# Substitutions in a minibinder against UspA

The binder covers a surface of the halobacterial universal stress protein UspA where a largely hydrophobic strand near the C-terminus runs between helices rich in charged and polar side chains.

Target sequence: MYETILVPTDGSKVAEHAVDHALDLAETYGATIHTLYVVDTDAMEMSLSSEQVDRIDDGELGQFDEIEEFAERATRSVAERAAERGVDVVERVVSGNPHQSIADYAEEHGVGMIVMGSHGRSGIRRALLGSVTERVLRTTTVPVLVVDAGEDDD

Starting binder, 63 residues: QSFKDLSDEELATFMEQQAEAFAELRKGNKEAAIKLLQEMLDKYPDNEGAYAVAQVYLDLIKQ

Computed backbone of the complex, before any changes:
Amino acid sequence: MYETILVPTDGSKVAEHAVDHALDLAETYGATIHTLYVVDTDAMEMSLSSEQVDRIDDGELGQFDEIEEFAERATRSVAERAAERGVDVVERVVSGNPHQSIADYAEEHGVGMIVMGSHGRSGIRRALLGSVTERVLRTTTVPVLVVDAGEDDD
Amino acid sequence: QSFKDLSDEELATFMEQQAEAFAELRKGNKEAAIKLLQEMLDKYPDNEGAYAVAQVYLDLIKQ
Repeated sequence: MYETILVPTDGSKVAEHAVDHALDLAETYGATIHTLYVVDTDAMEMSLSSEQVDRIDDGELGQFDEIEEFAERATRSVAERAAERGVDVVERVVSGNPHQSIADYAEEHGVGMIVMGSHGRSGIRRALLGSVTERVLRTTTVPVLVVDAGEDDD
Repeated sequence: QSFKDLSDEELATFMEQQAEAFAELRKGNKEAAIKLLQEMLDKYPDNEGAYAVAQVYLDLIKQ
């Protein structure tokens, strides 16, 4: 029934809890996990200066290499955890608007469910409103399972 | 009926209710999770998205 589970990640602790939930689901349903990192280019474009663009053109590696490396590390971390549990993973890094990219990916790949994290009733209600998770819920018809990161940091 | 039509307050409440149900499930509190899922369904009786989410969790609990 659920052959493909999409778990967007940004490398945060919140995303790690979503990965744990997605791994439990994938083991239960025999599903493949697609871990997707969206590099938010809208935010980057708003923050780029002409000097930052010139540094990139001059071959300097700067913060963009760090962003790519961070994204790849985040998806690889998911793949390594999945391998320990015998769960197949597809790693993907894309750039664009986060909520639209997640919704488009889910539609394009016939995803059966999306697993995302949030801070639930622990006092960050404002962070939930306007969040990527909220926007994904409004954009997709695919079930979105929301994982409470809770207070369990350790 | 979909989450597109919910007010910001209704959507935030749904996200919190769902997250609470999952948190109880992770603690091993299946009975509490079922109760929270039923409360969620009662609040959104015409929302097909809410039914789909609840069914995923109920299927998981049955495993």

In the starting design, binder helix 1 runs from target R125, L137 and R138 across the strand to target H21. Binder helix 3 covers target P143, L145 and their neighbours. All structures and outcomes here are computed predictions about the interface, not measurements. Each variant is built on and compared with the reference, the best design so far.

## L11N, Q18L, A19K and Q63W

Together, L11N, Q18L, A19K and Q63W are predicted to be very harmful. In the reference, binder L11 rests against target E134, L137 and R138, and binder Q18 hydrogen-bonds to the strand's backbone. Binder A19 and Q63 touch target D148 and T28, respectively. The variant cannot be placed reliably, and no single substitution can be blamed.

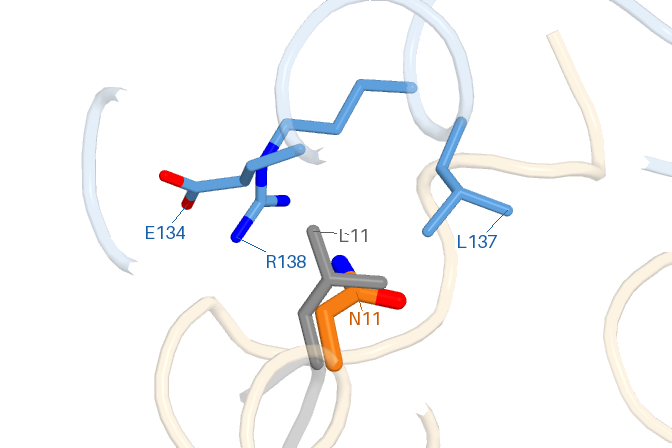
L11N beside target E134, L137 and R138, with the variant laid onto the reference pose, the old side chain gray, the new one orange and target residues blue. The close-ups each come from a single predicted structure, whose polar contacts are dashed; the text counts only contacts that most of the models share.

## E9W, Q18M, F22N and Y57V

With E9W, Q18M, F22N and Y57V, the modelled interaction gets much weaker. The binder gives up the charge that pairs with target R125, the amide that bonds to the strand, and aromatic rings that meet target H21, V147 and L145. Any of these losses could matter, and no dependable binding arrangement emerges.

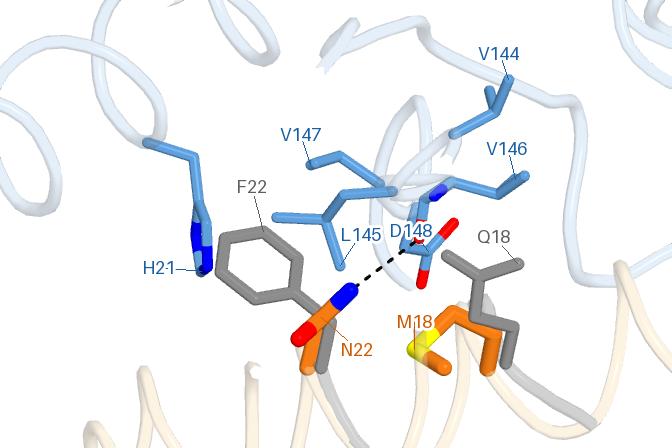
F22N and Q18M with target H21 and V144 through D148.

## F14M, A19G, E20I and L60M

The combination of F14M, A19G, E20I and L60M is predicted to weaken binding. In the reference, binder F14 grazes target L137, binder A19 and E20 meet target D148 and R121, and binder L60 lies against target L25 and T28. Glycine may destabilize helix 1, but the variant's placement is too uncertain to show a cause.

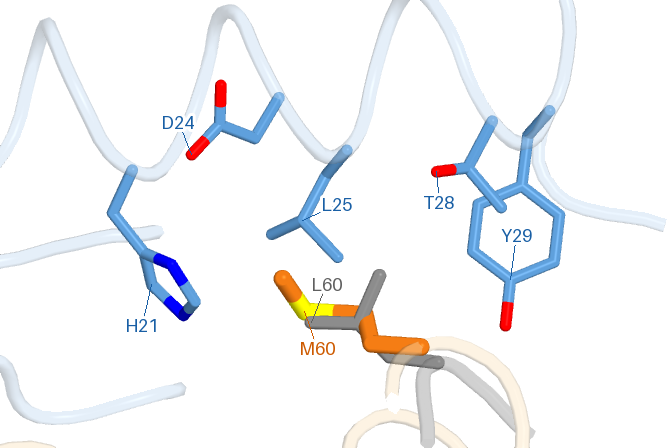
L60M among target H21, D24, L25, T28 and Y29.

## Q18Y

Q18Y alone is predicted to weaken binding greatly. From helix 1, binder Q18 hydrogen-bonds to the backbone of target V144 and V146 while lying against L145 and V146. With tyrosine, the binder has no trustworthy position. The ring probably cannot reproduce the amide's pairing with the strand, and the leucine and methionine tried earlier also lack that chemistry.

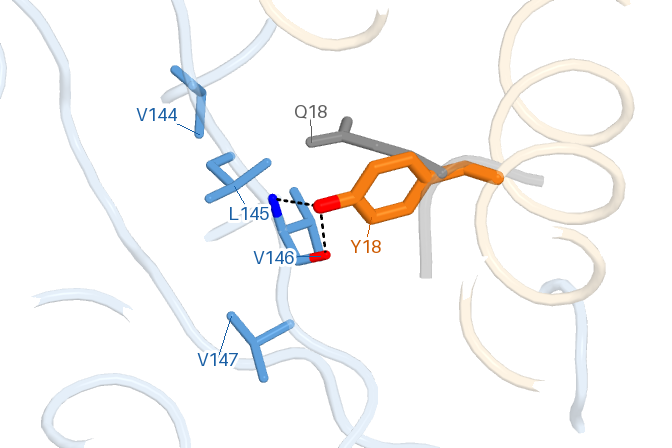
Q18Y beside target V144 through V147.

## L11H

The modelled interaction gets far weaker with L11H. Binder L11, in helix 1, sits against target L137 and presumably the nonpolar stems of E134 and R138. Histidine's flat, polar ring seems a poor match for this patch, although its contacts cannot be modelled with confidence.

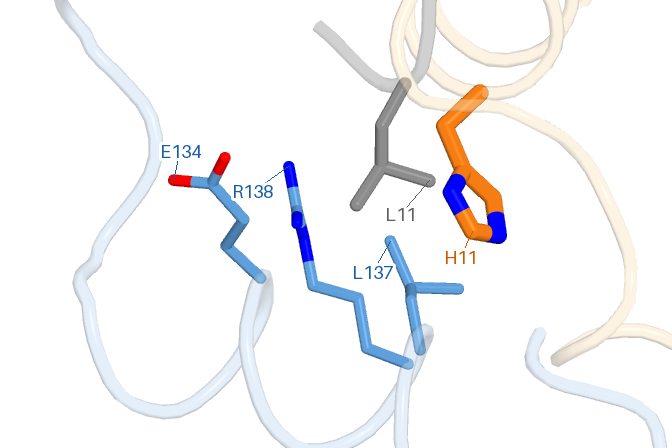
L11H with target E134, L137 and R138.

## L11Y

L11Y is predicted to be very harmful. Replacing the leucine that meets target E134, L137 and R138 again leaves the binder without a reliable placement. Asparagine, histidine and tyrosine differ in size but are all more polar than leucine, which suggests a preference for an aliphatic side chain.

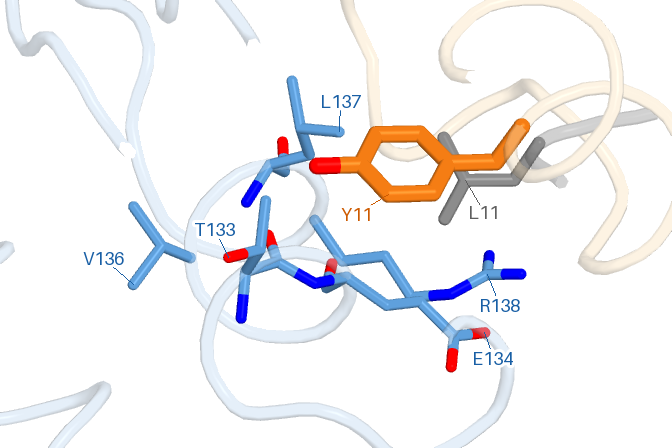
L11Y laid onto the reference pose, near target T133, E134, V136, L137 and R138.

## G49L

G49L is predicted to strengthen binding. Binder G49, in helix 3, has no lasting contact, whereas leucine reaches the target loop at T141, V142 and P143, probably covering nonpolar surface that glycine leaves open. Elsewhere, binder D59 gains contact with target Y29, and binder L60 loses target T28. This variant becomes the reference.

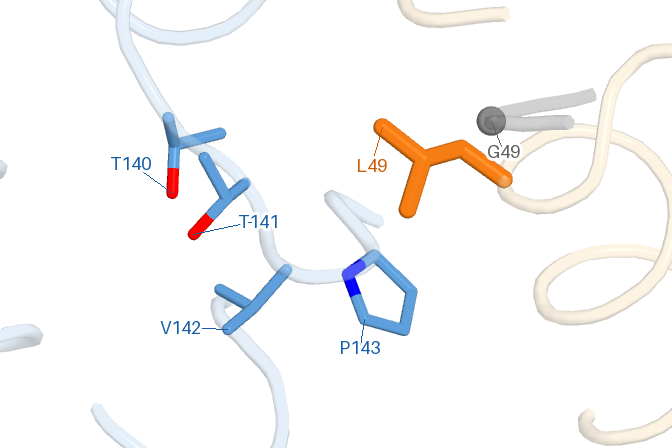
G49L beside target T140 through P143.

## F22Y

F22Y is predicted to be helpful. The ring, on binder helix 1, keeps its contacts with target H21 and V147, and the added hydroxyl offers a likely explanation for the gain: a new hydrogen bond to target D24. Binder M15 and V53 also pick up target I124 and L145, respectively. F22Y is carried forward.

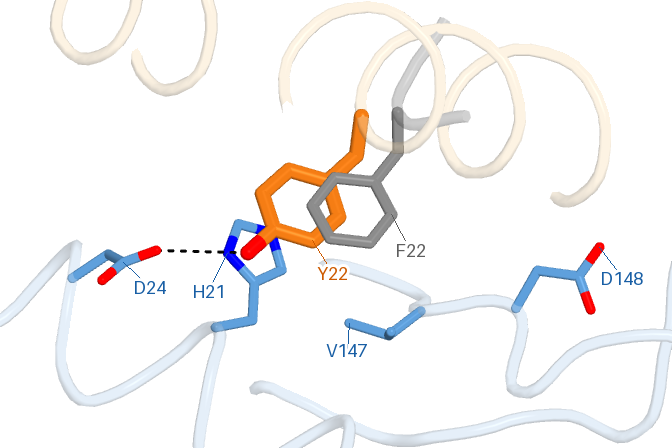
F22Y with target H21, D24, V147 and D148.

## R26K

R26K is predicted to be harmless, with no clear benefit. Binder R26, in helix 1, only brushes target D20 and D24, and lysine makes no persistent contact. Exchanging one positive side chain for another at the rim apparently matters little. The reference keeps arginine.

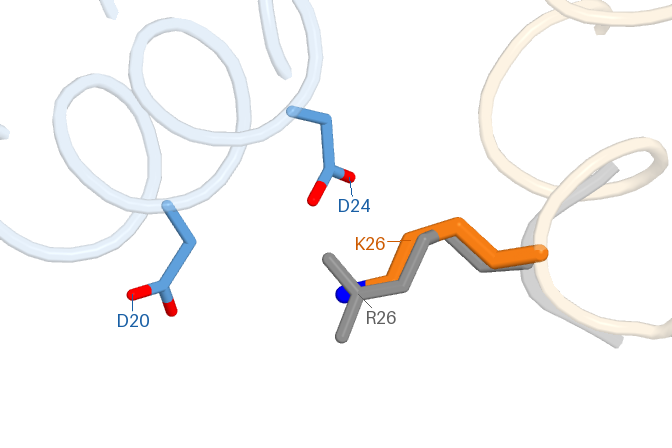
R26K near target D20 and D24.

## Q1S, L6R, E48R and V56I

The modelled interaction gets stronger with Q1S, L6R, E48R and V56I. In the binder's opening loop, position 1 still has no stable contact, and position 6 keeps its backbone hydrogen bond to target R138. In helix 3, binder R48 hydrogen-bonds to the backbone of target T141, where glutamate had no steady partner. Binder I56 retains valine's contacts with target Y2, M113 and L145 and trades L25 for P143.

The recently gained contacts of binder M15 and V53 with target I124 and L145 disappear. The helix 3 substitutions are plausible contributors to the improvement, but neither is tested alone. All four enter the reference.

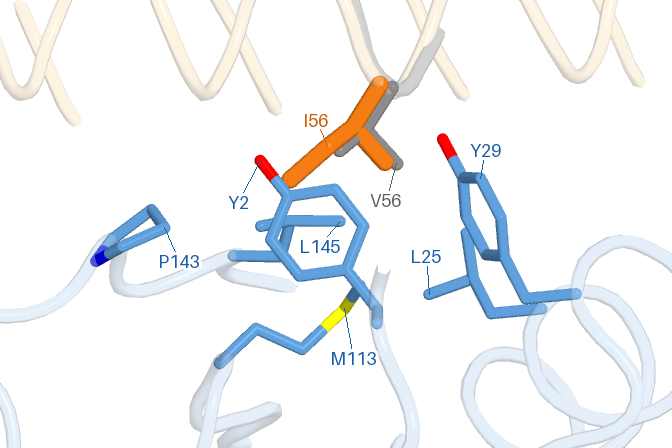
V56I among target Y2, L25, Y29, M113, P143 and L145.

## F3T

F3T is predicted to weaken binding sharply. Binder F3 lies against target L137, a contact the smaller, polar threonine does not sustain. Binder K4 and R6 lose their backbone hydrogen bonds to target R138, and binder E9 loses its salt bridge to target R125, although binder L49 gains target T140. The phenyl ring may anchor the whole opening loop, and it stays.

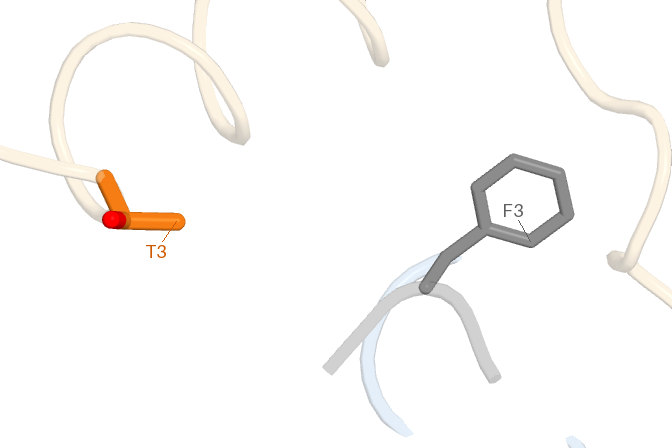
F3T with the old binder laid onto the new pose and no target residue close enough to draw.

## Y22I

With Y22I, the modelled interaction gets weaker. In the current reference, binder Y22 hydrogen-bonds to target H21 and D24. Isoleucine still touches H21 but can form neither bond, and binder M15 loses contact with target T133. Like the comparison with phenylalanine, this points to a useful role for the hydroxyl.

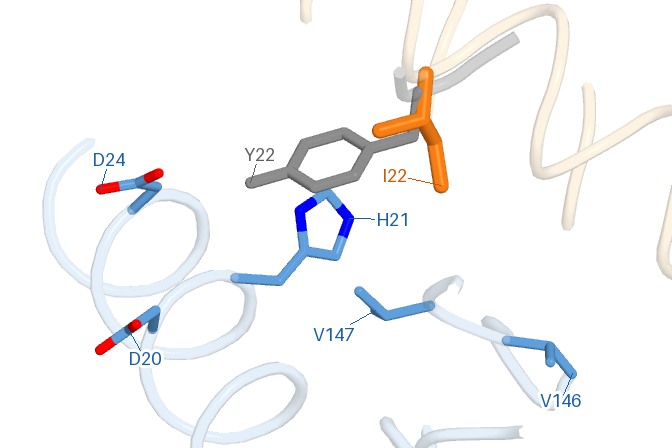
Y22I with target D20, H21, D24, V146 and V147.

## V53L

V53L is predicted to be very harmful. Binder V53, in helix 3, touches target P143, and leucine reaches L145 as well. However, binder A52 loses target P143, and binder Y22 loses its hydrogen bond to target H21. The longer side chain may disturb how the helices sit, though these contacts do not fully explain so large an effect.

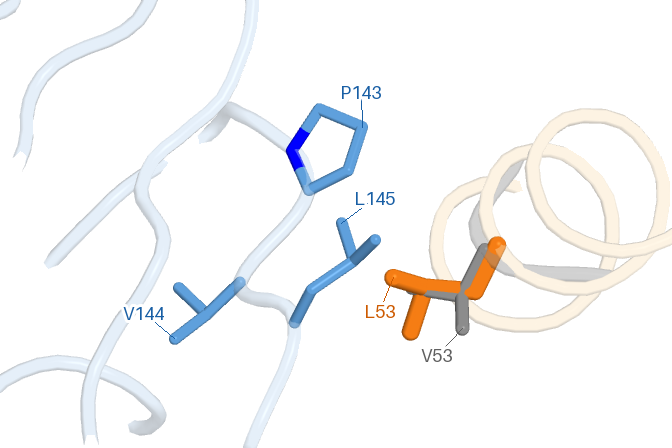
V53L beside target P143, V144 and L145.

## F3Y, E16V, Y22F and I56V

Predicted binding falls steeply with F3Y, E16V, Y22F and I56V. The binder gains a hydroxyl on the ring facing target L137, loses a glutamate paired with target R125, and returns positions 22 and 56 to their starting residues. The resulting complex is too uncertain to interpret, and the individual effects cannot be separated.

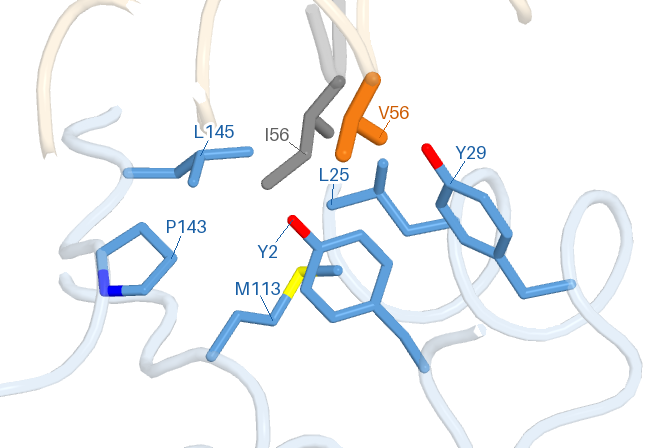
I56V laid onto the reference pose, among target Y2, L25, Y29, M113, P143 and L145.

## L11Y, T13D, A52W and I56W

L11Y, T13D, A52W and I56W together make the modelled interaction much weaker. In the reference, binder T13 hydrogen-bonds to target R125, while binder A52 and I56 both meet target P143. Tryptophans may crowd that surface, but the variant has no reliable placement. L11Y was already very harmful alone in an earlier prediction and could suffice here.

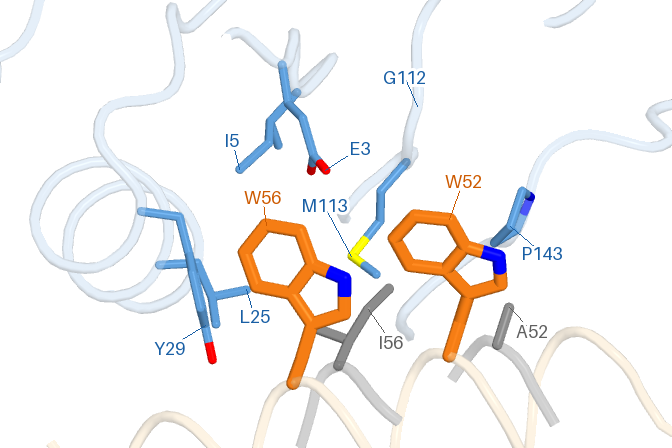
I56W and A52W with target residues including L25, Y29, M113 and P143.

## K62Q

K62Q leaves predicted binding about the same. Neither lysine nor glutamine holds a target contact from this position at the end of binder helix 3. Binder M15 loses contact with target L128 at no evident cost. The reference is unchanged.

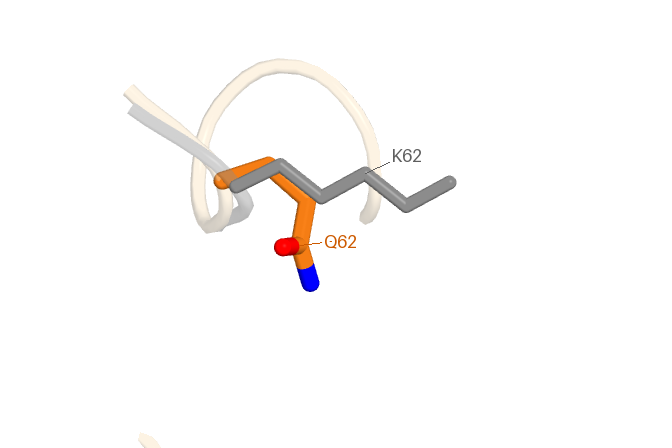
K62Q, with no target residue close enough to draw.

## The final design

The best design carries Q1S, L6R, F22Y, E48R, G49L and V56I. It is predicted to bind much more strongly than the start, and its interface is modelled with confidence.

Final sequence: SSFKDRSDEELATFMEQQAEAYAELRKGNKEAAIKLLQEMLDKYPDNRLAYAVAQIYLDLIKQ

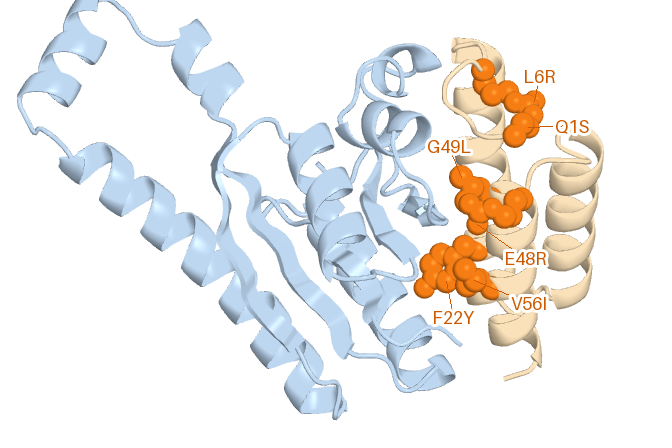
The final complex, with the target pale blue, the binder pale orange and side chains that differ from the start as orange spheres.

## What this target wants from a binder

The predictions favor hydrophobic anchors around target L137, with phenylalanine at binder position 3 and leucine at 11. They also favor glutamine at 18, whose amide can pair with the backbone of the target strand. Tyrosine does best of the residues tried at binder position 22, where it reaches target H21 and D24. Binder D8, E9 and E16 form salt bridges with target R138 or R125, though none is tested alone.

On helix 3, the predictions favor a close nonpolar fit around target P143 and L145, with leucine at binder position 49 and valine at 53. Binder R48 and I56 are supported only as part of a group. Binder positions 26 and 62 tolerate the mild substitutions tried.

The changes to avoid, by these predictions, are a small polar residue at binder position 3, polar rings at 11, loss of the amide at 18 or the hydroxyl at 22, and a longer side chain at 53. Added bulk appears useful where it fills open space, as at 49, but even one extra carbon can be costly where the surfaces already meet.